Reshaping a nanobody against a bacterial ATP-binding protein

The surface we are looking at belongs to an ATP-binding protein from Hyphomicrobiales. The binder, a nanobody, covers a patch of helices, strands and loops, where charged side chains sit among hydrophobic ones and exposed backbone.

The target sequence, possibly one domain of the protein, is: MIFVGGASGTGKTTAIERFVARHPDFIHLRASKILSDRKRPLQNLSFADLEENQLVLRNALLASNLRSKVILDGHATIPVTGGYYNVPVSFFDQLPLSALIFLWADPKILLQRKGAPVDARDVKVIEELQRVELQQMRFVANRRDCPFDTVNAMEEHMLEKLLLKHGEAVRFI

The starting nanobody is: QVQLQESGGGLVQPGGSLRLSCAASGSIAGLDSVGWYRQPPGKQREWVATILDTGNIFYADSVKGRFAISRDNAKNTVYLQMNDLKPEDTAVYYCNARLGLSQSWGQGTQVTVSS

Computed backbone of the complex, before any changes:
């Protein structure tokens, strides 16, 4: 299983879908869709919602036959009032991870894609979101002793190379 | 698991048109994606087009501008409109549906483009 993380709005889900269309032996699992299919809230989350969502997501993933080339599309951190919720490392410890890939984008490009004016405050918010996500993903990768790569969202050919490279690895934990 | 049945294949002259249908045994509205693939004679299966649950659509470069994928959620059916057909489009065409770890393939429909 390859975990692909990154801040919201990087185009992560779309880039993975384009890859899986060309490489149908890969499976794209979207954490948000797994939760919404199970009627879990995705916005305005209490701390209890956050913890329940990780439990529901983990149980859904562990109940599945993970013998295929699987790409888990999700986040290692979630914005909350006053800070960030770090997805517990225990969530990742139970998954058959073979690699982590952090997908990032220039905050100015993300703002332009939304049709919004480029505001220095909004740039700093996006920078902080990406920094916190990167930091948690790096921590997980070090704990799991598995490959960790960073990829610019504008370089989809690099994402494809890494997904193909790590799709040959099958790990059981 | 969703079951898929393709129809609408046949023999057509170069420059002609065909409309393929993929009928699903259940709701397509909740699927992650539905797509079309083709296997030319003696070649590997190749991707043609995909429609996502978000409504986003992608095409292979070889069919872009000539083919159009669409869906009718009320009929649980996905379509591939194929225009300006060429001999290179000759293949068995397969429908594919994805939901989580589940992936379903149809049995295929033959498209032959010949004089």
């Amino acid at each position: 299983m390859i975990f692909v993380g990154g801040a919201s709005g990087t185009g992560k889900t779309t880039a993975i879908e384009r890859f899986v269309a060309r490489h149908p032996d890969f499976i794209h699992l979207r954490a948000s869709k797994i939760l919404s299919d199970r009627k879990r809230p995705l916005q305005n989350l209490s701390f209890a919602d956050l913890e329940e969502n990780q439990l529901v997501l983990r149980n859904a993933l562990l109940a599945s036959n993970l013998r295929s080339k699987v790409i888990l599309d999700g986040h290692a951190t979630i914005p909350v009032t006053g800070g960030y919720y770090n997805v517990p490392v225990s969530f990742f410890d139970q998954l058959p991870l073979s690699a982590l890939i952090f997908l990032w984008a220039d905050p100015k490009i993300l703002l332009q894609r939304k049709g919004a004016p480029v505001d220095a405050r909004d740039v700093k918010v996006i920078e902080e979101l990406q920094r916190v996500e990167l930091q948690q993903m790096r921590f997980v990768a070090n704990r799991r002793d598995c490959p960790f790569d960073t990829v610019n969202a504008m370089e989809e050919h690099m994402l494809e190379k890494l997904l193909l490279k790590h799709g040959e690895a099958v790990r059981f934990i | 698991q969703v079951q898929l049945q393709e129809s609408g294949g046949g023999l057509v002259q170069p420059g002609g048109s065909l409309r393929l249908s993929c009928a699903a045994s259940g709701s397509i509205a909740g699927l992650d994606s539905v797509g079309w693939y083709r296997q030319p004679p003696g070649k590997q299966r190749e991707w043609v087009a995909t429609i996502l649950d978000t409504g986003n659509i992608f095409y292979a470069d070889s069919v872009k501008g000539r083919f159009a994928i669409s869906r009718d959620n009320a009929k649980n059916t996905v379509y591939l409109q194929m225009n300006d057909l060429k001999p290179e489009d000759t293949a068995v065409y397969y429908c594919n549906a994805r939901l989580g770890l589940s992936q379903s393939w149809g049995q295929g429909t033959q498209v032959t483009v010949s004089s």

Numbering runs sequentially along each chain, with no antibody scheme. Every structure and outcome here comes from computational prediction of the interface, not from measurement. Each trial makes a substitution in the template, meaning the best design so far.

We begin in the binder's CDR3, with Arg98Ile versus the template: predicted binding is far weaker. Arginine rests against the target's Val20 and Pro24 and hydrogen-bonds to the backbone of Pro24 and Phe26. Isoleucine has neither that reach nor a side-chain donor, which may be why the variant finds no reliable pose.

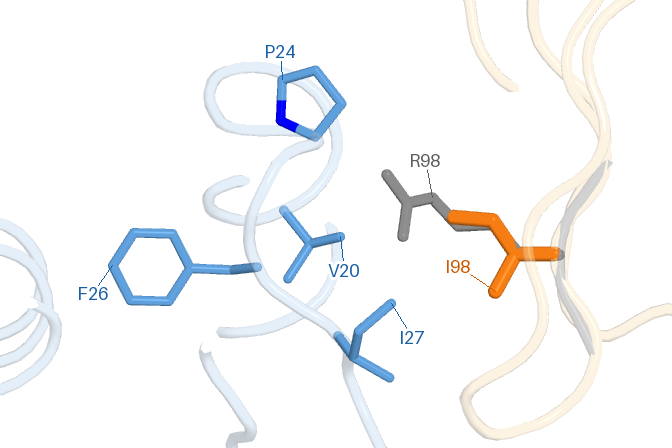
Arg98Ile overlaid on the template's pose, with the old side chain gray, the new one orange, and target Val20, Pro24, Phe26 and Ile27 blue. Dashes in these pictures mark polar contacts in a single prediction; the text follows the consensus of the predictions, so the two can differ.

Next is Gly100Ile, also in CDR3, and honestly, it looks like a big step backward in predicted binding. Glycine only grazes the target's strand at Ile27, His28 and Leu29. With isoleucine the complex cannot be placed with confidence; perhaps a side chain that branches so near the backbone crowds the loop.

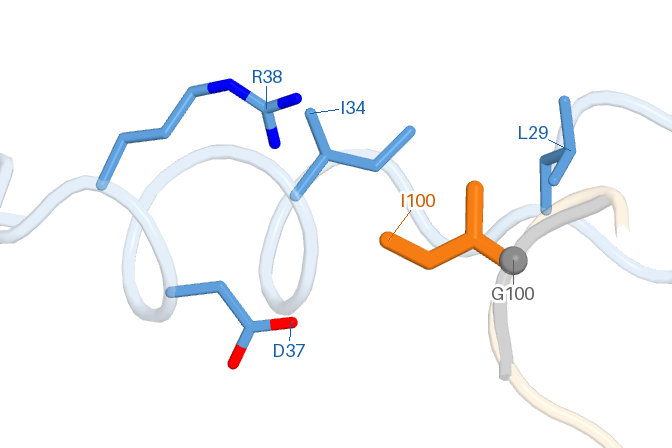
Gly100Ile overlaid on the template's pose, beside target Leu29, Ile34, Asp37 and Arg38.

Benchmarked against the template, Asp53Ser in CDR2 ranks far lower for predicted binding. Aspartate forms a salt bridge with the target's Arg30 and lies against Lys33. Serine leaves no dependable pose, suggesting that this positive patch needs a negative partner.

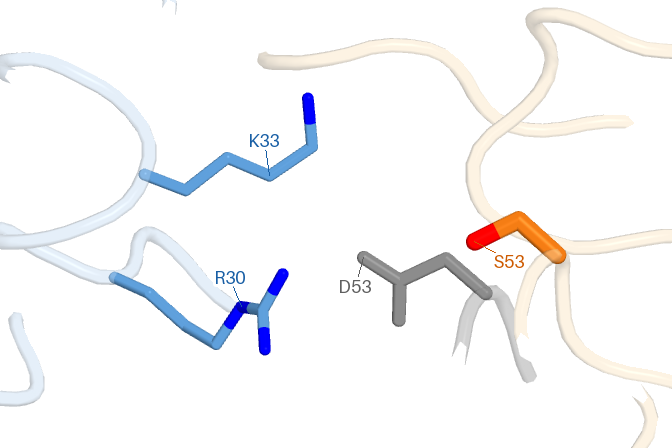
Asp53Ser with target Arg30 and Lys33.

In terms of predicted binding, Thr54Asn, next door, makes the binder inferior to the template. Threonine just brushes the target's Arg30, while asparagine keeps no lasting contact. The binder's Asp32 also loses its salt bridge to Arg30, so the cost may be indirect.

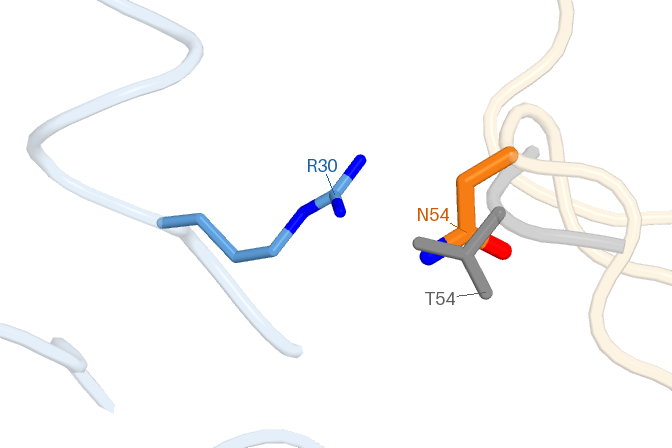
Thr54Asn with target Arg30.

Now Arg98Phe versus the template: far weaker, as modelled. A ring could in principle cover the target's Val20 and Pro24, but it cannot replace arginine's hydrogen bonds to the backbone. No convincing pose emerges, so bulk alone seems insufficient.

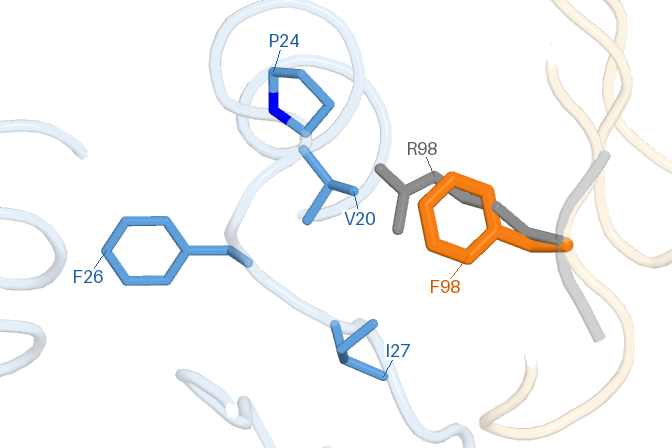
Arg98Phe overlaid on the template's pose, beside target Val20, Pro24, Phe26 and Ile27.

Then comes Gly100Tyr, which looks like a real improvement in predicted binding. Where glycine hardly reached the target, tyrosine packs against Leu29, Ile34 and Ser64, and hydrogen-bonds to Ser64 and the backbone of Ala60. Unlike isoleucine, it carries its bulk farther from the loop and ends in a hydroxyl, which plausibly suits this partly greasy, partly polar site. The gain comes despite the binder's Asp32 now sitting near the like-charged Asp37 of the target. Tyr100 joins the template.

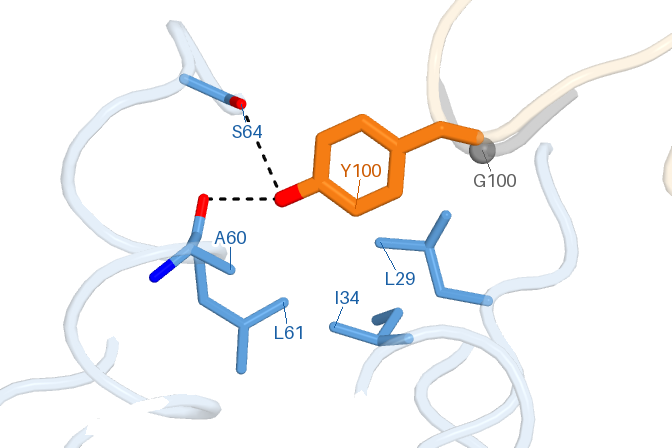
Gly100Tyr with target Leu29, Ile34, Ala60, Leu61 and Ser64.

Against this new template, Arg98Gly ranks far lower for predicted binding. Arginine is still touching the target's Pro24 and bonding to the backbone there and at Phe26. With the side chain gone, the pose becomes uncertain, and Tyr100 apparently cannot compensate.

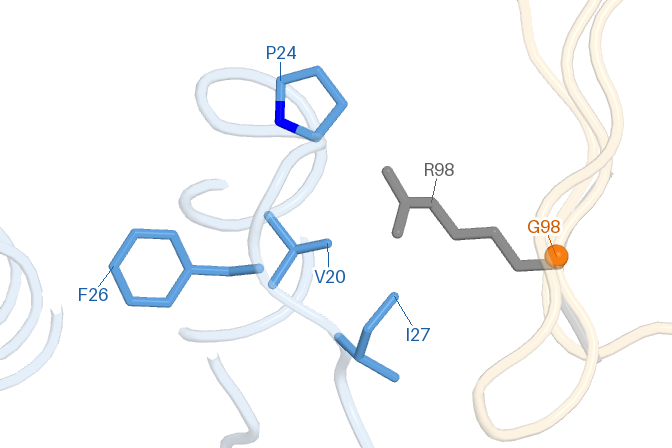
Arg98Gly with target Val20, Pro24, Phe26 and Ile27.

For binding the target, Leu101Met in CDR3 is predicted to make the binder superior to the template. Leucine contacts the target's Ile27, Leu29, Ser64 and Leu66; the longer, more flexible methionine keeps Leu29 and Ser64 and trades the others for Val70. The binder's Tyr100 shifts too, leaving Leu29 and the Ala60 backbone to lean on and hydrogen-bond with the target's Asp37, while the unfavorable Asp32–Asp37 approach disappears. The benefit may lie in that rearrangement as much as in methionine's own fit. We carry Met101 forward.

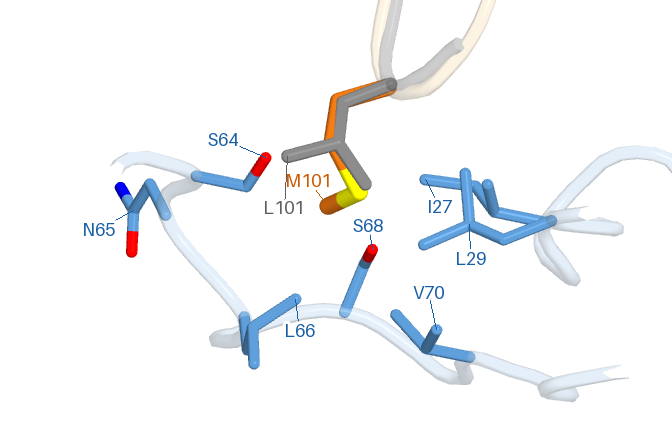
Leu101Met with target Ile27, Leu29, Ser64, Leu66 and Val70.

Take Tyr100Asn versus the template: weaker predicted binding. Tyrosine lies against the target's Ile34 and Asp37 and hydrogen-bonds to the latter, whereas asparagine only skims Ile27, Leu29 and Ile34. The binder's Phe58 picks up contact with the target's Glu17, but that does not cover the loss. A polar group seems to need the ring's reach here.

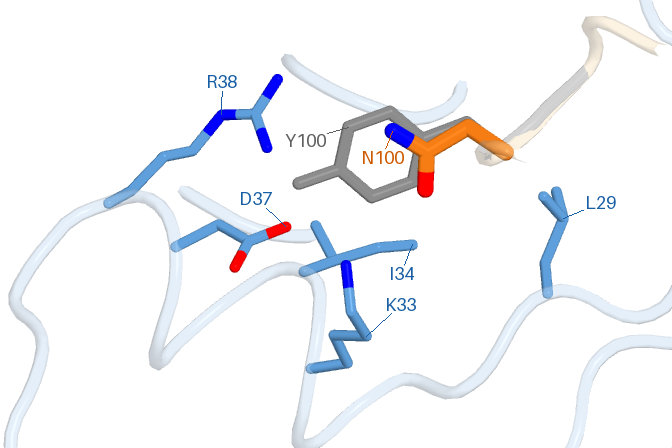
Tyr100Asn with target Leu29, Lys33, Ile34, Asp37 and Arg38.

What about Arg98Gln? Frankly, the prediction looks like a large step backward. In this template, arginine sits on the target's Val20 and Pro24 and bonds to the Phe26 backbone. Glutamine can donate hydrogen bonds, yet yields no trustworthy pose, so arginine's length, its charge, or both probably matter.

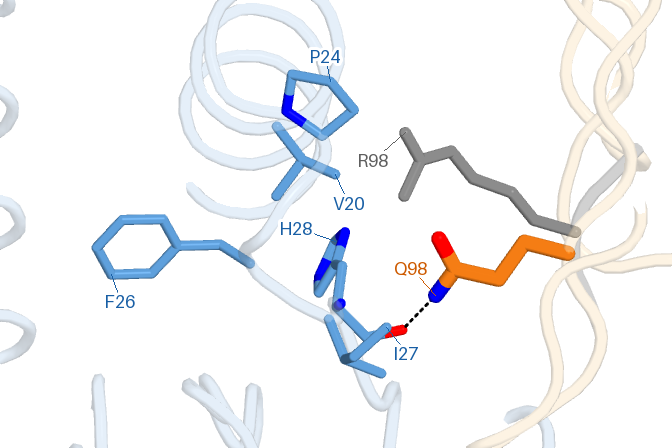
Arg98Gln with target Val20, Pro24, Phe26, Ile27 and His28.

Set beside the template, Leu52Phe in CDR2 ranks higher for predicted binding. Leucine meets only the target's Glu17, while phenylalanine spreads along that helix to Val20 and Ala21. The binder's Thr54 now touches and hydrogen-bonds to Glu17 as well. There are costs: the binder's Asp53 comes near the like-charged Glu17, its Asp32 loses the Arg30 salt bridge, and its framework Tyr37 stops packing against Ala21. Better engagement of the helix presumably outweighs them, and Phe52 enters the template.

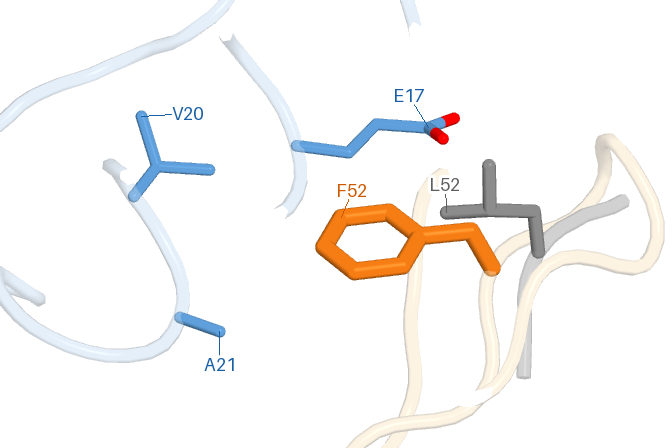
Leu52Phe with target Glu17, Val20 and Ala21.

In expected binding, Asn56Asp, also in CDR2, leaves the binder on par with the template. Asparagine hydrogen-bonds to the target's Thr14 and Glu17. Aspartate keeps the Thr14 bond and still touches Glu17, though now as a like charge. That appears tolerable but buys nothing, so Asn56 stays.

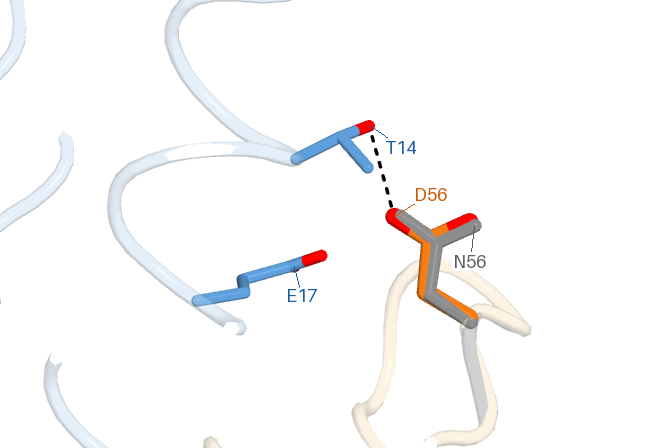
Asn56Asp with target Thr14 and Glu17.

Now Phe52Thr versus the template: about equivalent, by prediction. Threonine gives up the ring's contacts with the target's Val20 and Ala21, but stays against Glu17 and adds a hydrogen bond to it. A polar bond can apparently stand in for broader packing, so the position need not be aromatic. We keep Phe52.

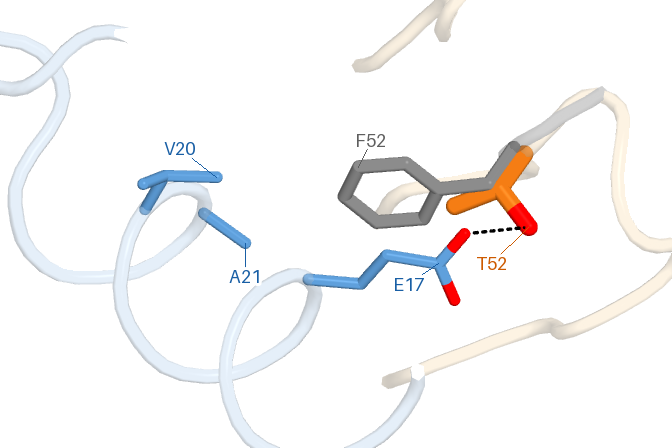
Phe52Thr with target Glu17, Val20 and Ala21.

Asn56Leu, to be honest, looks like a major setback in modelled binding. Leucine merely rests on the target's Thr14, without asparagine's hydrogen bonds to Thr14 and Glu17. The binder's Phe52 also slips off Val20 and Ala21, and its Thr54 loses the bond to Glu17. Since aspartate is tolerated, a polar link to Thr14 may be what steadies this loop.

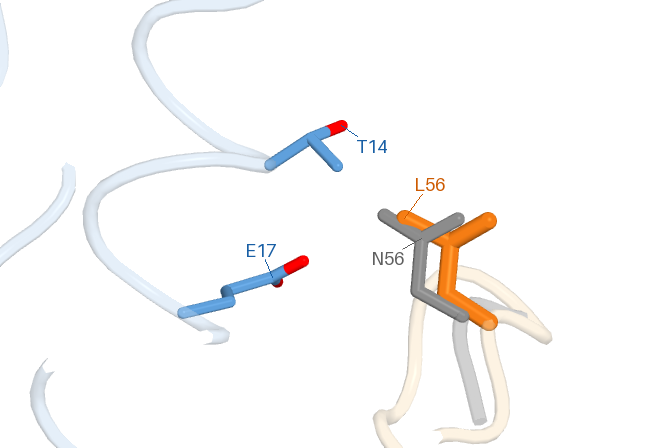
Asn56Leu with target Thr14 and Glu17.

Benchmarked against the template, Ser102Gln in CDR3 ranks about equally for predicted binding. Neither side chain holds a persistent contact with the target, so the extra length probably has nothing to engage. Ser102 remains.

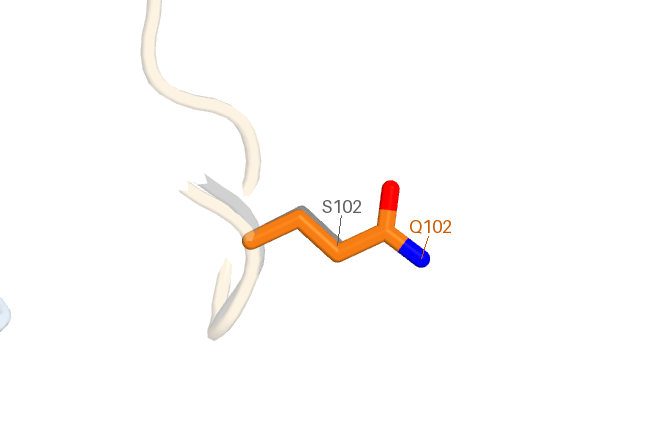
Ser102Gln, with no target residue near enough to draw.

As for Gly30Glu in CDR1, it is predicted to leave binding on a level with the template. Both residues hydrogen-bond to the target's Lys33 through their own backbone, and the added carboxylate finds no partner. Gly30 is retained.

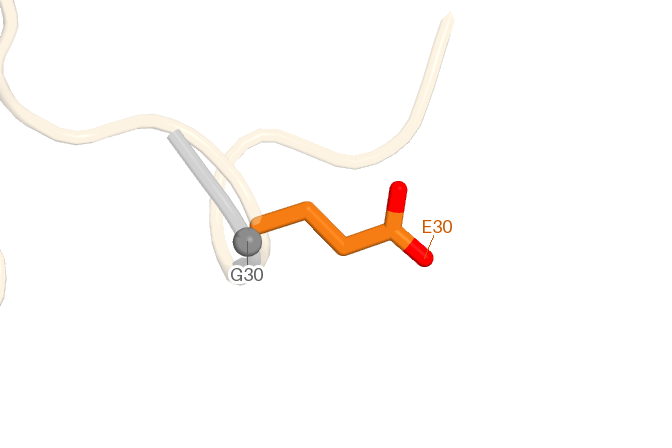
Gly30Glu, with no target residue near enough to draw.

The best design overall therefore carries Leu52Phe, Gly100Tyr and Leu101Met. It is predicted to bind far better than the starting nanobody, with a confidently modelled interface.

Its sequence is: QVQLQESGGGLVQPGGSLRLSCAASGSIAGLDSVGWYRQPPGKQREWVATIFDTGNIFYADSVKGRFAISRDNAKNTVYLQMNDLKPEDTAVYYCNARLYMSQSWGQGTQVTVSS

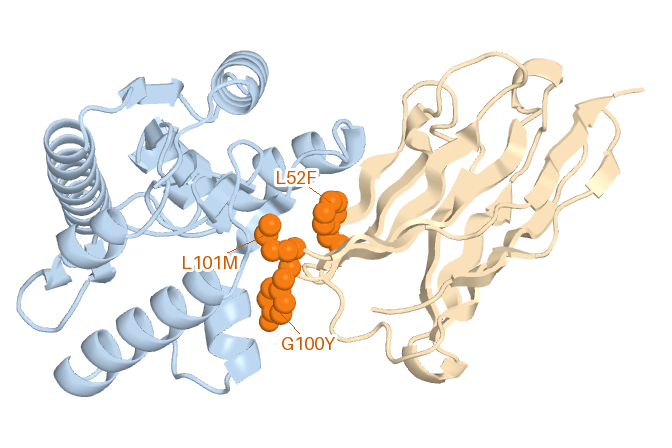
The whole final complex, with the target pale blue, the binder pale orange, and side chains that differ from the start as orange spheres.

So what does this target want? The predictions favor keeping two charged anchors on the binder: Arg98, which lies across the target's Val20 and Pro24 and bonds to nearby backbone, and Asp53, which pairs with the target's Arg30. In CDR3 they favor a long aromatic with a polar tip at position 100, reaching the target's Ile34 and Asp37, and a flexible hydrophobic chain at 101, against Leu29 and Val70.

Along the target helix bearing Thr14 and Glu17, they favor phenylalanine or a hydrogen-bonding threonine at binder position 52, threonine at 54, and a short polar residue, asparagine or aspartate, at 56. Binder positions 30 and 102 seem indifferent to the changes tried. What the predictions warn against is replacing either anchor, putting isoleucine or asparagine at 100, swapping Thr54 for asparagine, or trading the hydrogen bonds at 56 for a purely hydrophobic contact.